Antibody Fv variants against a PCRF domain-containing protein from Planctomycetota

Target sequence: MTATPVLDRQFLAMRAKLLELAADFDRLERSGELAAADPRLTQLEEAVATLRESGSQRAEKIQHVFSRDYDPQWRSQMNL

Starting Fv, with heavy (HC) and light (LC) chains each numbered sequentially: VH: EVQLVQSGAEVKKPGDSLKISCKGSGYTFTSYIIGWVRQKPGKGLEWMGIIYVGQSDTRYSPSSLGQVSISVDKSISTAYLQWSSLKASDTAMYYCARVRKGKILSSFSQDFDYWGQGTLVTVSS VL: QSVLTQPPSVSAAPGQKVTISCSGSNSNIGVYSVSWYQQLPETAPKLLIYEDNKRASGIPDRFSGSKSGTSATLGITGLQTGDEADYYCGTRDNSQRAGVFGTGTKVTVL

Co-folded model of the target and the binder:
């Protein structure tokens, strides 16, 4: 009877996260801020697009979307 | 009227440095993204990179990363593409272009709505 | 470095229809909108179509765009000699974390 045991356990939590995220995007839309010209919104768009990909590497790819590890200029800006 | 006006053609030798420019007018320059697109002789368009003008934040294609530098001087509404050491393979037409404003979470592809006239760079060996 | 494949050329007589395909993947066309650019001889590219099927300002309705799955199509009806140009599809690609253009299609009016 439990052909989908992982989905059974995760469905309500996943639904809640999607509703919270949708509400955040609705607030951003209502704010009138233009999103296309801010790199953080590009990162959010890349992350959402990554969720639509198949496979088991979505979380790793999304972590990389937000990573700064290979930007040599961030070290000089942070005086590291 | 939105305009992107690029600096003039360049004839260079391998190893030379070069900085070409793209001046925007007719719109709020700091509110948009500027991209650079290369077209080698007889070849197609190649996306090189973009700059978020307001934040001075850049993104590069894998083939352009570490090969060129994109920058901006907001005080004169001008974006730049710069090489520290040109190669013969850098011979191309270089276009700047403005990214059209998209909508939040629209699967936006960052398409280019206005283009400069192009800067021909010739690197002779 | 293009991950978007287009036919190298298409041709037709004046007044006819041509279609130009753009073949991509789930990391680009499958998740991002597609744009189309016209490059007339010795000129800068010009935006024709954005958001898969919307015409840019001043573009006549004989230009149309569509998308299905991981492929996009540009249609040109009522072909005119002034339509002889190179045509490029464009989108973003998550694998490269960059914009990408198609390989380009030369349209010839016979």
């Amino acid at each position: 009877m439990t052909a989908t045991p992982v989905l059974d356990r995760q469905f309500l939590a996943m639904r809640a996260k999607l509703l919270e995220l949708a509400a955040d995007f609705d607030r951003l839309e209502r704010s009138g801020e233009l999103a296309a010209a801010d790199p953080r919104l590009t990162q959010l768009e890349e992350a959402v697009a990554t969720l639509r990909e198949s496979g088991s590497q979505r979380a790793e790819k999304i972590q990389h979307v937000f990573s700064r590890d290979y930007d040599p200029q961030w070290r000089s800006q942070m005086n590291l | 009227e939105v305009q992107l006006v690029q600096s003039g053609a360049e004839v260079k030798k391998p190893g030379d440095s070069l900085k070409i420019s793209c001046k925007g007018s007719g719109y709020t320059f700091t509110s948009y993204i500027i991209g650079w697109v290369r077209q080698k002789p007889g070849k197609g368009l190649e996306w090189m990179g973009i700059i978020y003008v307001g934040q001075s934040d850049t993104r590069y294609s894998p083939s352009s990363l570490g090969q060129v530098s994109i920058s901006v001087d907001k005080s004169i509404s001008t974006a730049y593409l710069q090489w520290s050491s040109l190669k013969a393979s850098d011979t191309a037409m270089y276009y700047c272009a403005r990214v059209r404003k998209g909508k939040i979470l629209s699967s936006f592809s960052q398409d280019f709505d206005y283009w400069g006239q192009g800067t021909l760079v010739t690197v002779s060996s | 470095q293009s991950v978007l494949t287009q036919p190298p050329s298409v041709s037709a007589a004046p007044g006819q229809k041509v279609t130009i395909s753009c073949s991509g993947s789930n990391s680009n066309i499958g998740v991002y909108s597609v744009s189309w650019y016209q490059q007339l001889p010795e000129t800068a590219p010009k935006l024709l179509i954005y958001e898969d099927n919307k015409r840019a300002s001043g573009i006549p309705d004989r230009f149309s765009g569509s998308k299905s799955g991981t492929s996009a199509t540009l249609g040109i009806t009522g072909l005119q000699t002034g339509d002889e140009a190179d045509y490029y599809c464009g989108t973003r690609d998550n694998s490269q974390r960059a914009g990408v253009f198609g390989t380009g299609t030369k349209v010839t009016v016979l």

All structures and binding effects here were computed rather than measured, and may be mistaken.

1. HC Tyr52→Met with HC Leu105→Trp was inferior to the starting parent by the score. In CDR-H2, the tyrosine had covered target Ala37, Asp38 and Pro39 and hydrogen-bonded to Thr42; in CDR-H3, the leucine had rested on target Phe25 and Val48. The variant could not be placed reliably, but methionine lacks the ring and hydroxyl, and tryptophan may have been too bulky.

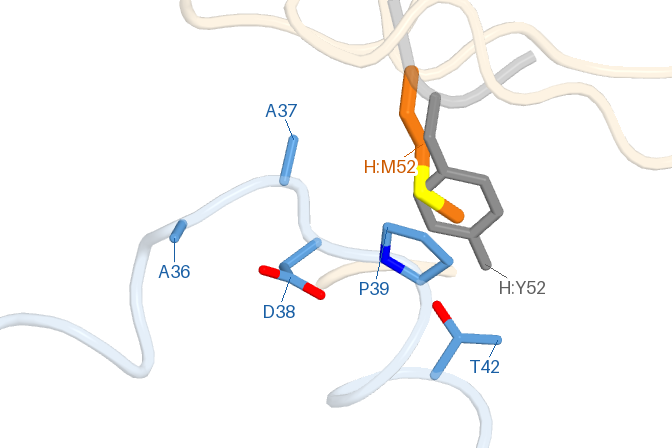
HC Tyr52→Met near target Ala37, Pro39 and Thr42, with the old side chain gray, the new one orange and target residues blue. Each close-up shows one of several predicted models, with close polar atoms joined by dashes; the discussion ignores those that don't recur across predictions.

2. The calculation disfavored HC Ser31→Thr, Tyr52→Leu, Gly102→Ser and Ser106→Ile together. Only the tyrosine had made substantial contact, so losing its packing and its bond to target Thr42 was a plausible cause, although the new binding geometry was uncertain.

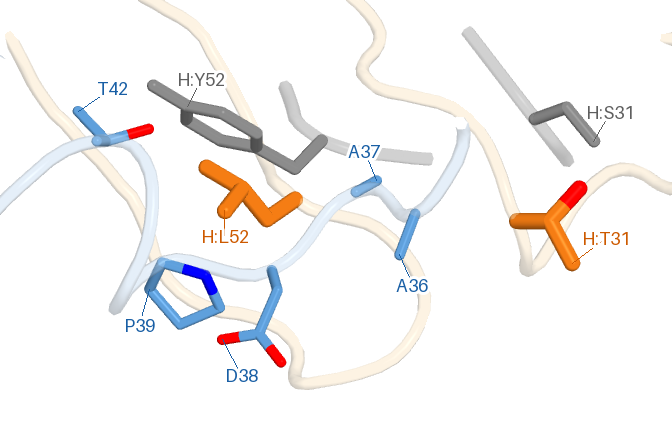
HC Tyr52→Leu and Ser31→Thr beside target Ala36 through Pro39 and Thr42.

3. HC Arg100→Ser, HC Ser107→Arg and LC Ser27→Gly reduced predicted binding. HC Arg100 had lacked a stable contact and LC Ser27 had only grazed target Glu53, but the HC Ser107 backbone had bonded to target Glu45. A long side chain might have disturbed that part of CDR-H3; no dependable complex emerged to show it.

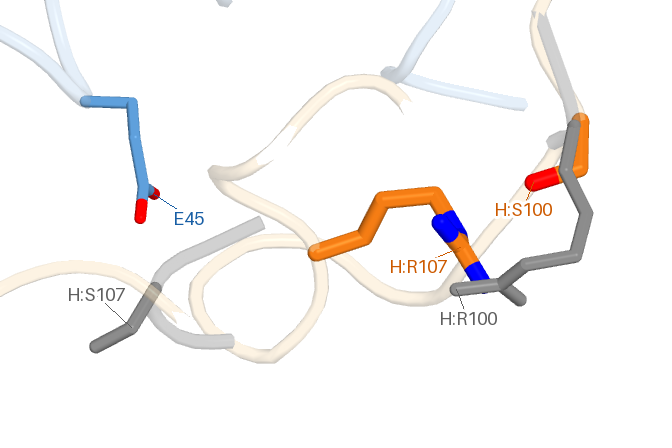
HC Ser107→Arg and Arg100→Ser, overlaid on the parent's pose, with target Glu45.

4. With HC Arg59→Gln and LC Arg97→Gly, the variant scored as inferior. The HC arginine had merely brushed target Pro39 and Gln43. The LC arginine, in CDR-L3, had formed a salt bridge with target Glu46 and bonded to the backbone of His64 and Val65. The new arrangement was unresolved, but glycine has no side chain to do either.

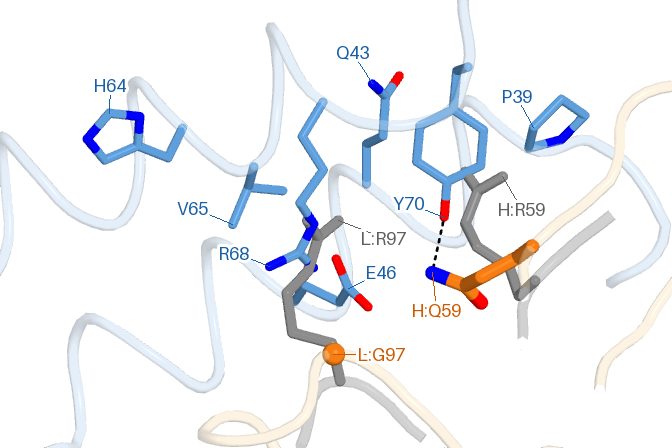
LC Arg97→Gly and HC Arg59→Gln near target Pro39, Gln43, Glu46, His64 and Val65.

5. HC Ile104→Leu plus LC Arg97→Ala was disfavored and left the docking uncertain. Alanine removed the charge facing target Glu46, while leucine shifted the branch point of a CDR-H3 side chain that had packed against target Phe25. Either could have mattered.

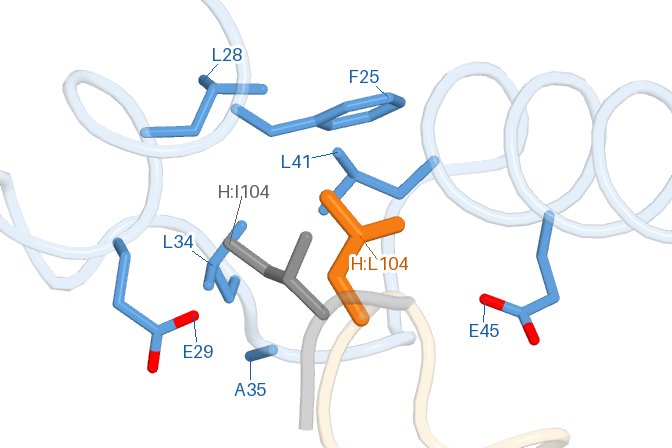
HC Ile104→Leu among target Phe25, Leu28, Leu34 and Leu41.

6. Predicted binding fell sharply with HC Phe108→Thr, LC Arg92→Asn and LC Arg97→Val. Both CDR-L3 arginines had paired with target Glu46, and the HC Phe108 backbone had bonded to Glu45. No trustworthy model resulted, but removing both positive charges beside this acidic pair was probably costly.

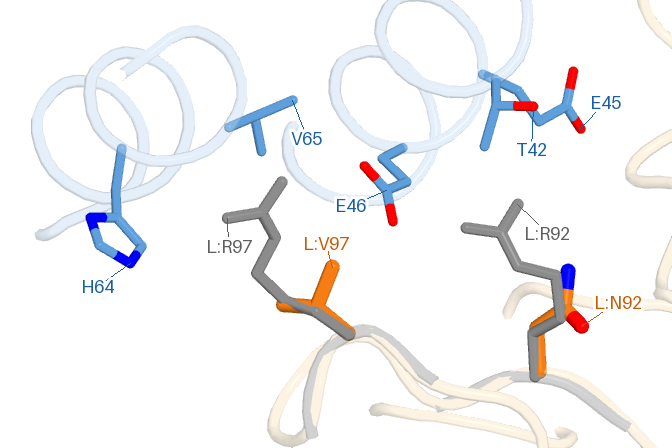
LC Arg97→Val and Arg92→Asn, overlaid on the parent's pose, near target Glu45 and Glu46.

7. HC Tyr52→Asp with LC Arg97→Asn was far inferior by the score, and its placement was doubtful. Short polar residues replaced both the ring on target Pro39 and the charge reaching Glu46. The aspartate may also have been repelled by target Asp38.

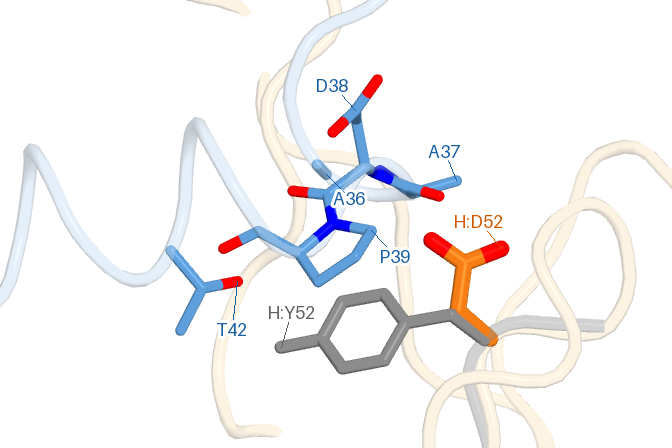
HC Tyr52→Asp, overlaid on the parent's pose, near target Asp38, Pro39 and Thr42.

8. The calculation strongly disfavored HC Ser31→Asp, Ile33→Leu, Tyr52→Arg and Ser107→Lys. The first three old residues had all met target Ala37, the serine only lightly, while HC Ser107 had bonded to Glu45. Reworking so much around a small nonpolar residue may have spoiled the fit, though no reliable structure supported this.

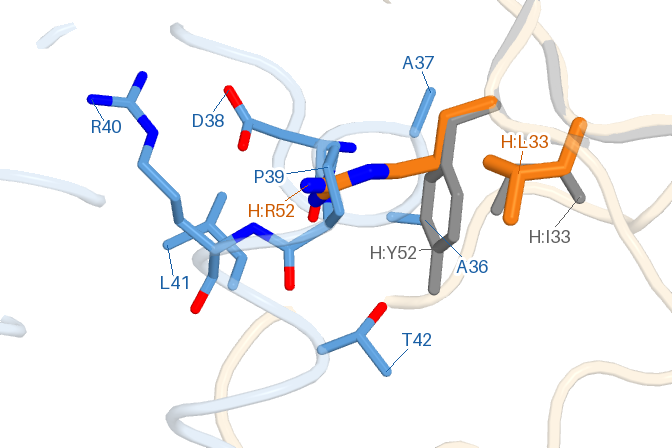
HC Tyr52→Arg and Ile33→Leu, overlaid on the parent's pose, beside target Ala36 through Thr42.

9. HC Arg59→Phe and Ile104→Leu lowered predicted binding and gave no settled complex. LC Arg97 was intact this time, suggesting that the isoleucine's shape against target Phe25, the CDR-H2 charge, or both had value of their own.

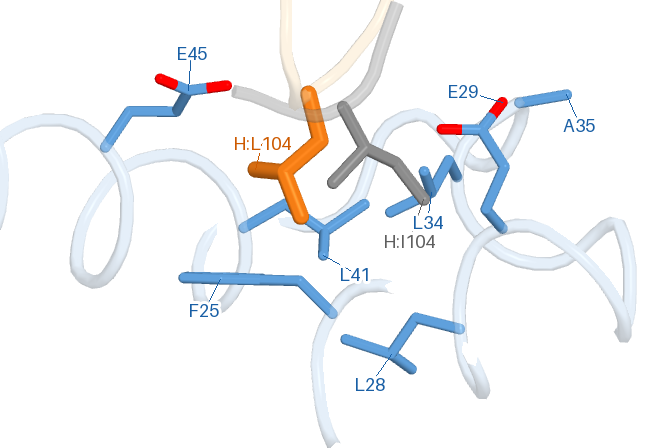
HC Ile104→Leu near target Phe25, Glu29, Leu34 and Leu41.

10. HC Ile33→Ser with LC Arg97→Met was inferior by the score, and its contacts could not be assigned. Serine offered less nonpolar surface to target Ala37. Methionine kept much of arginine's length but could not form its salt bridge to target Glu46.

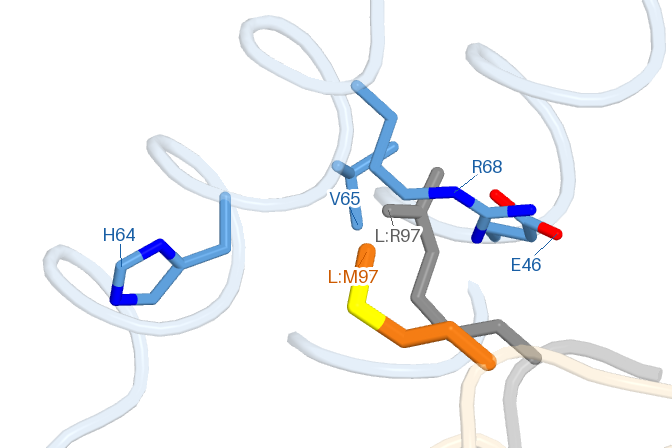
LC Arg97→Met near target Glu46, His64, Val65 and Arg68.

11. HC Ser31→Asn with HC Asp57→Lys improved predicted binding and became the parent. Where the CDR-H1 serine had skimmed target Ala37, asparagine packed against Ala35 and Ala36 and made a backbone hydrogen bond to Ala37. Lysine stayed on target Pro39, and its charge plausibly suited this acidic face better. HC Arg59 gained a salt bridge to target Glu46, and HC Ile104 reached Glu29 and Leu41.

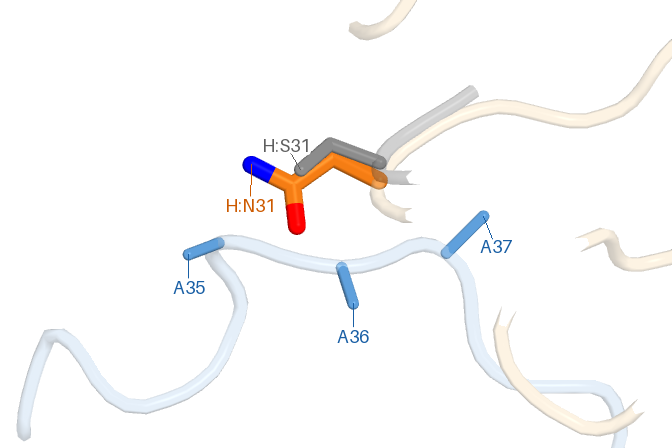
HC Ser31→Asn beside target Ala35, Ala36 and Ala37.

12. HC Tyr32→Arg and Tyr52→Leu were disfavored against this parent, with no credible docking. HC Tyr32 had hardly met target Ala37, so suspicion again fell on losing the HC Tyr52 ring and its bond to target Thr42.

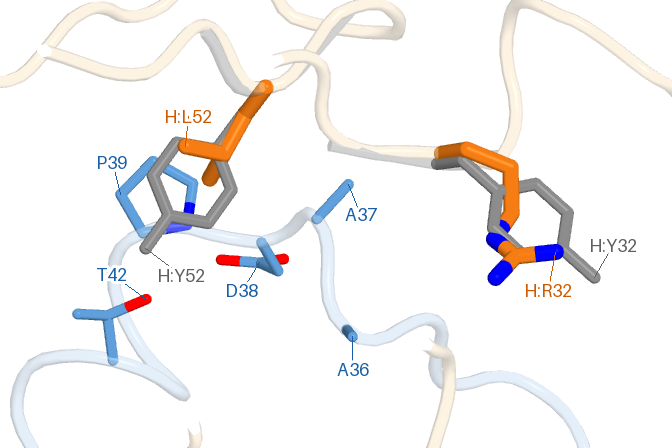
HC Tyr52→Leu and Tyr32→Arg near target Ala37, Pro39 and Thr42.

13. HC Leu105→Phe, HC Phe108→Leu, HC Gln110→Ser and LC Tyr32→Phe were together superior by the score and were carried forward. HC Phe105 kept the leucine's contacts with target Glu45 and Val48, while the other three positions loosened from Glu45, Thr42 and Ala49, respectively. LC Arg92 and Arg97 gained packing on the target glutamates, but HC Asn31 lost its packing and LC Asn94 its bond to target Glu53. These contacts did not clearly explain the gain.

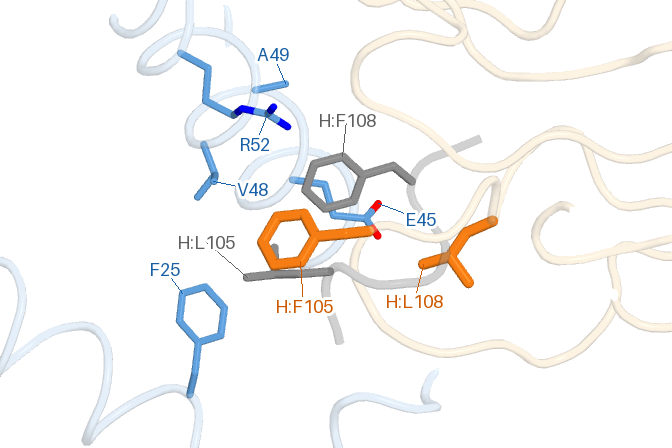
HC Leu105→Phe and Phe108→Leu near target Phe25, Glu45 and Val48.

14. Predicted binding was reduced by HC Leu108→Ile, LC Gly30→Asn and LC Arg97→Glu. The first two new residues made only glancing contact. The glutamate bonded to target His64 but gave up the arginine's salt bridges to Glu46 and Asp69, and the Fv shifted, bringing HC Arg59 near the like charge of target Arg68. The charge reversal was the likeliest cause.

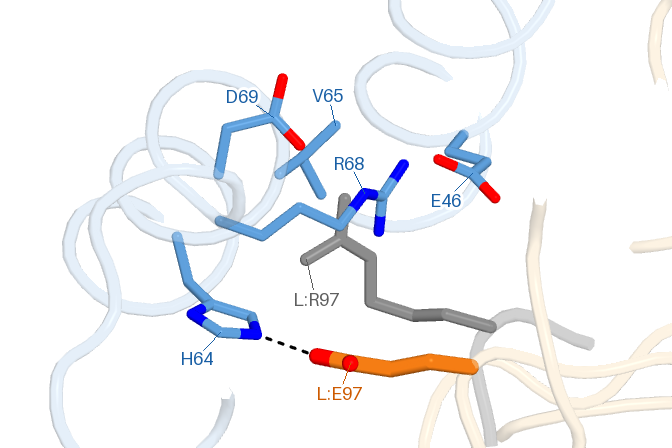
LC Arg97→Glu near target Glu46, His64, Arg68 and Asp69.

15. The calculation favored HC Ser109→Ala with LC Arg92→Phe, making this the next parent. Neither residue at HC 109 held a lasting contact. The phenylalanine traded a salt bridge with target Glu45 for packing on Glu46, suggesting that a ring against glutamate's methylene groups could replace charge here. LC Val31 reached target Arg52 and HC Asn31 regained Ala36, although LC Arg97 loosened from Glu46 and Val65.

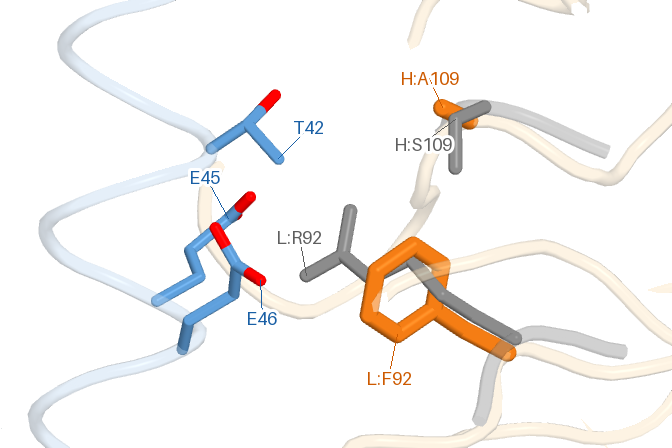
LC Arg92→Phe and HC Ser109→Ala with target Thr42, Glu45 and Glu46.

16. HC Lys57→Glu, Lys103→Thr and Phe105→Leu proved inferior by the score. The glutamate lost the lysine's salt bridge to target Asp69, and threonine largely withdrew from Glu29. Leucine still covered target Phe25, Glu45 and Val48, but lost the backbone bond to Glu45, while HC Ser107 gained one. Less positive charge near target acids may have contributed.

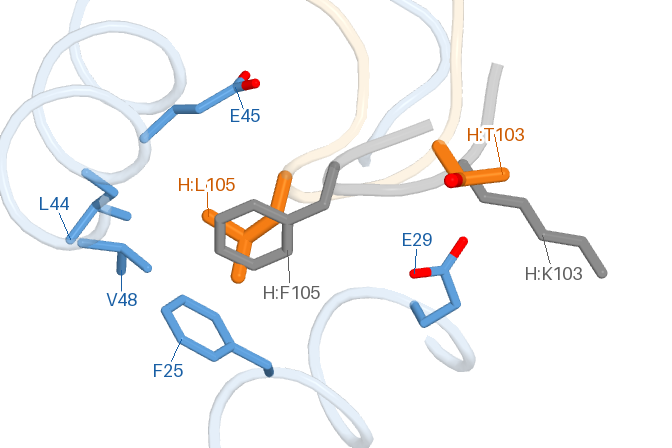
HC Phe105→Leu and Lys103→Thr near target Phe25, Glu29, Glu45 and Val48.

17. HC Tyr32→Asp, HC Ile104→Val, HC Leu108→Ile and LC Phe32→Tyr were disfavored. Both residues at position 32 kept their contacts, and HC Ile108 added target Thr42. The shorter valine, however, lost target Leu28 and Leu41, possibly underfilling this hydrophobic patch. HC Lys57 also approached the like-charged target Arg68.

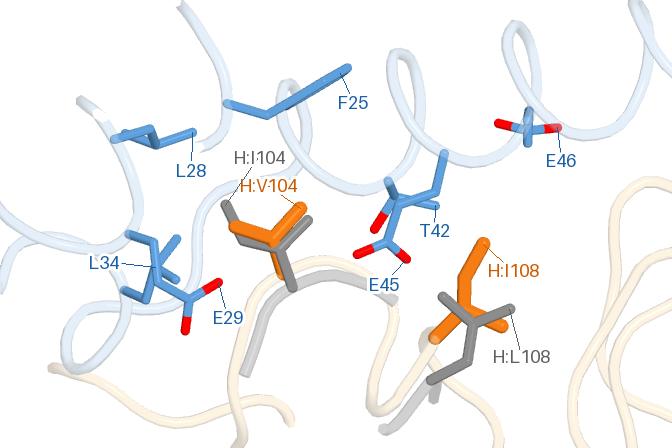
HC Ile104→Val and Leu108→Ile near target Phe25, Leu28, Leu34, Thr42 and Glu45.

18. HC Ser106→Lys, HC Ser107→Gly and LC Phe32→Tyr improved predicted binding and were kept. The backbones of HC Gly107 and Leu108 gained bonds to target Glu45, perhaps because glycine let the loop turn more freely, and Leu108 reached target Leu41. The lysine only brushed Glu45, while the CDR-L1 ring moved onto it from Ala49. HC Asn31 and Tyr52 lost contacts with the target's Ala36–Ala37 loop.

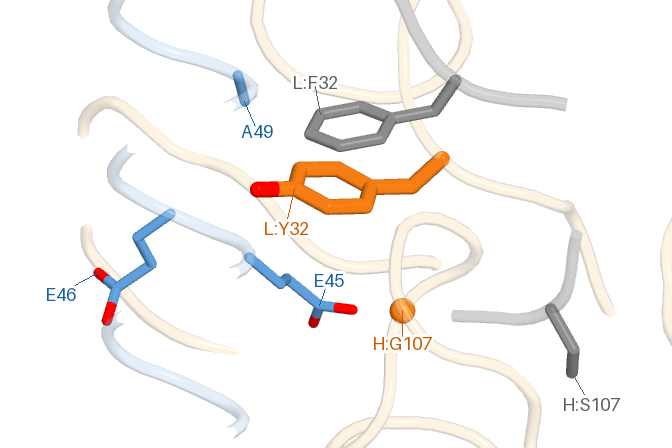
LC Phe32→Tyr and HC Ser107→Gly near target Glu45, Glu46 and Ala49.

Variant 18 was the best overall, far superior to the start by the score and with a confidently modelled interface. It accumulated the changes of variants 11, 13, 15 and 18, the last restoring LC Tyr32.

Final sequence: VH: EVQLVQSGAEVKKPGDSLKISCKGSGYTFTNYIIGWVRQKPGKGLEWMGIIYVGQSKTRYSPSSLGQVSISVDKSISTAYLQWSSLKASDTAMYYCARVRKGKIFKGLASDFDYWGQGTLVTVSS VL: QSVLTQPPSVSAAPGQKVTISCSGSNSNIGVYSVSWYQQLPETAPKLLIYEDNKRASGIPDRFSGSKSGTSATLGITGLQTGDEADYYCGTFDNSQRAGVFGTGTKVTVL

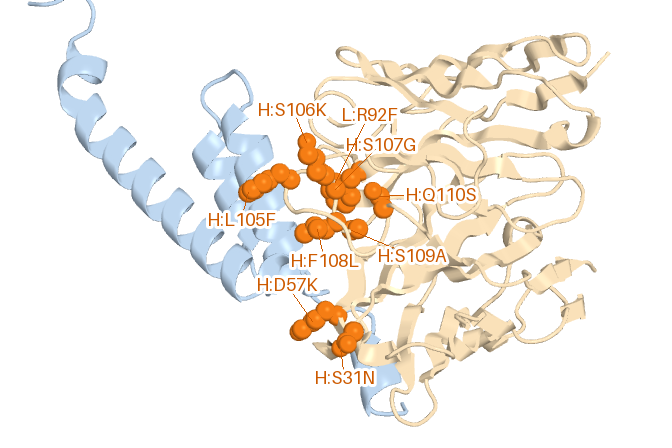
The final complex, with the target pale blue, the Fv pale orange and side chains that differ from the start as orange spheres.

No change was tested alone, so preferences at single positions remain inferences. The predictions favored surrounding two helical glutamates on the target in different ways. Glu45 took backbone hydrogen bonds from HC Phe105, Gly107 and Leu108, with LC Tyr32 alongside. Glu46 took positive charges from HC Arg59 and LC Arg97, and a ring from LC Phe92.

Around them, the predictions favored close-fitting hydrophobic side chains: HC Ile104, Phe105 and Leu108 over target Phe25, Leu34, Leu41 and Val48, and HC Ile33 on Ala37. HC Tyr52 supplied both a ring for target Pro39 and a hydroxyl for Thr42, with HC Lys57 nearby.

The calculation disfavored every variant that replaced HC Ile33, Tyr52, Arg59 or Ile104, or LC Arg97. It also argued against adding acidic residues to this interface, long basic side chains at HC 107, and tryptophan at HC 105.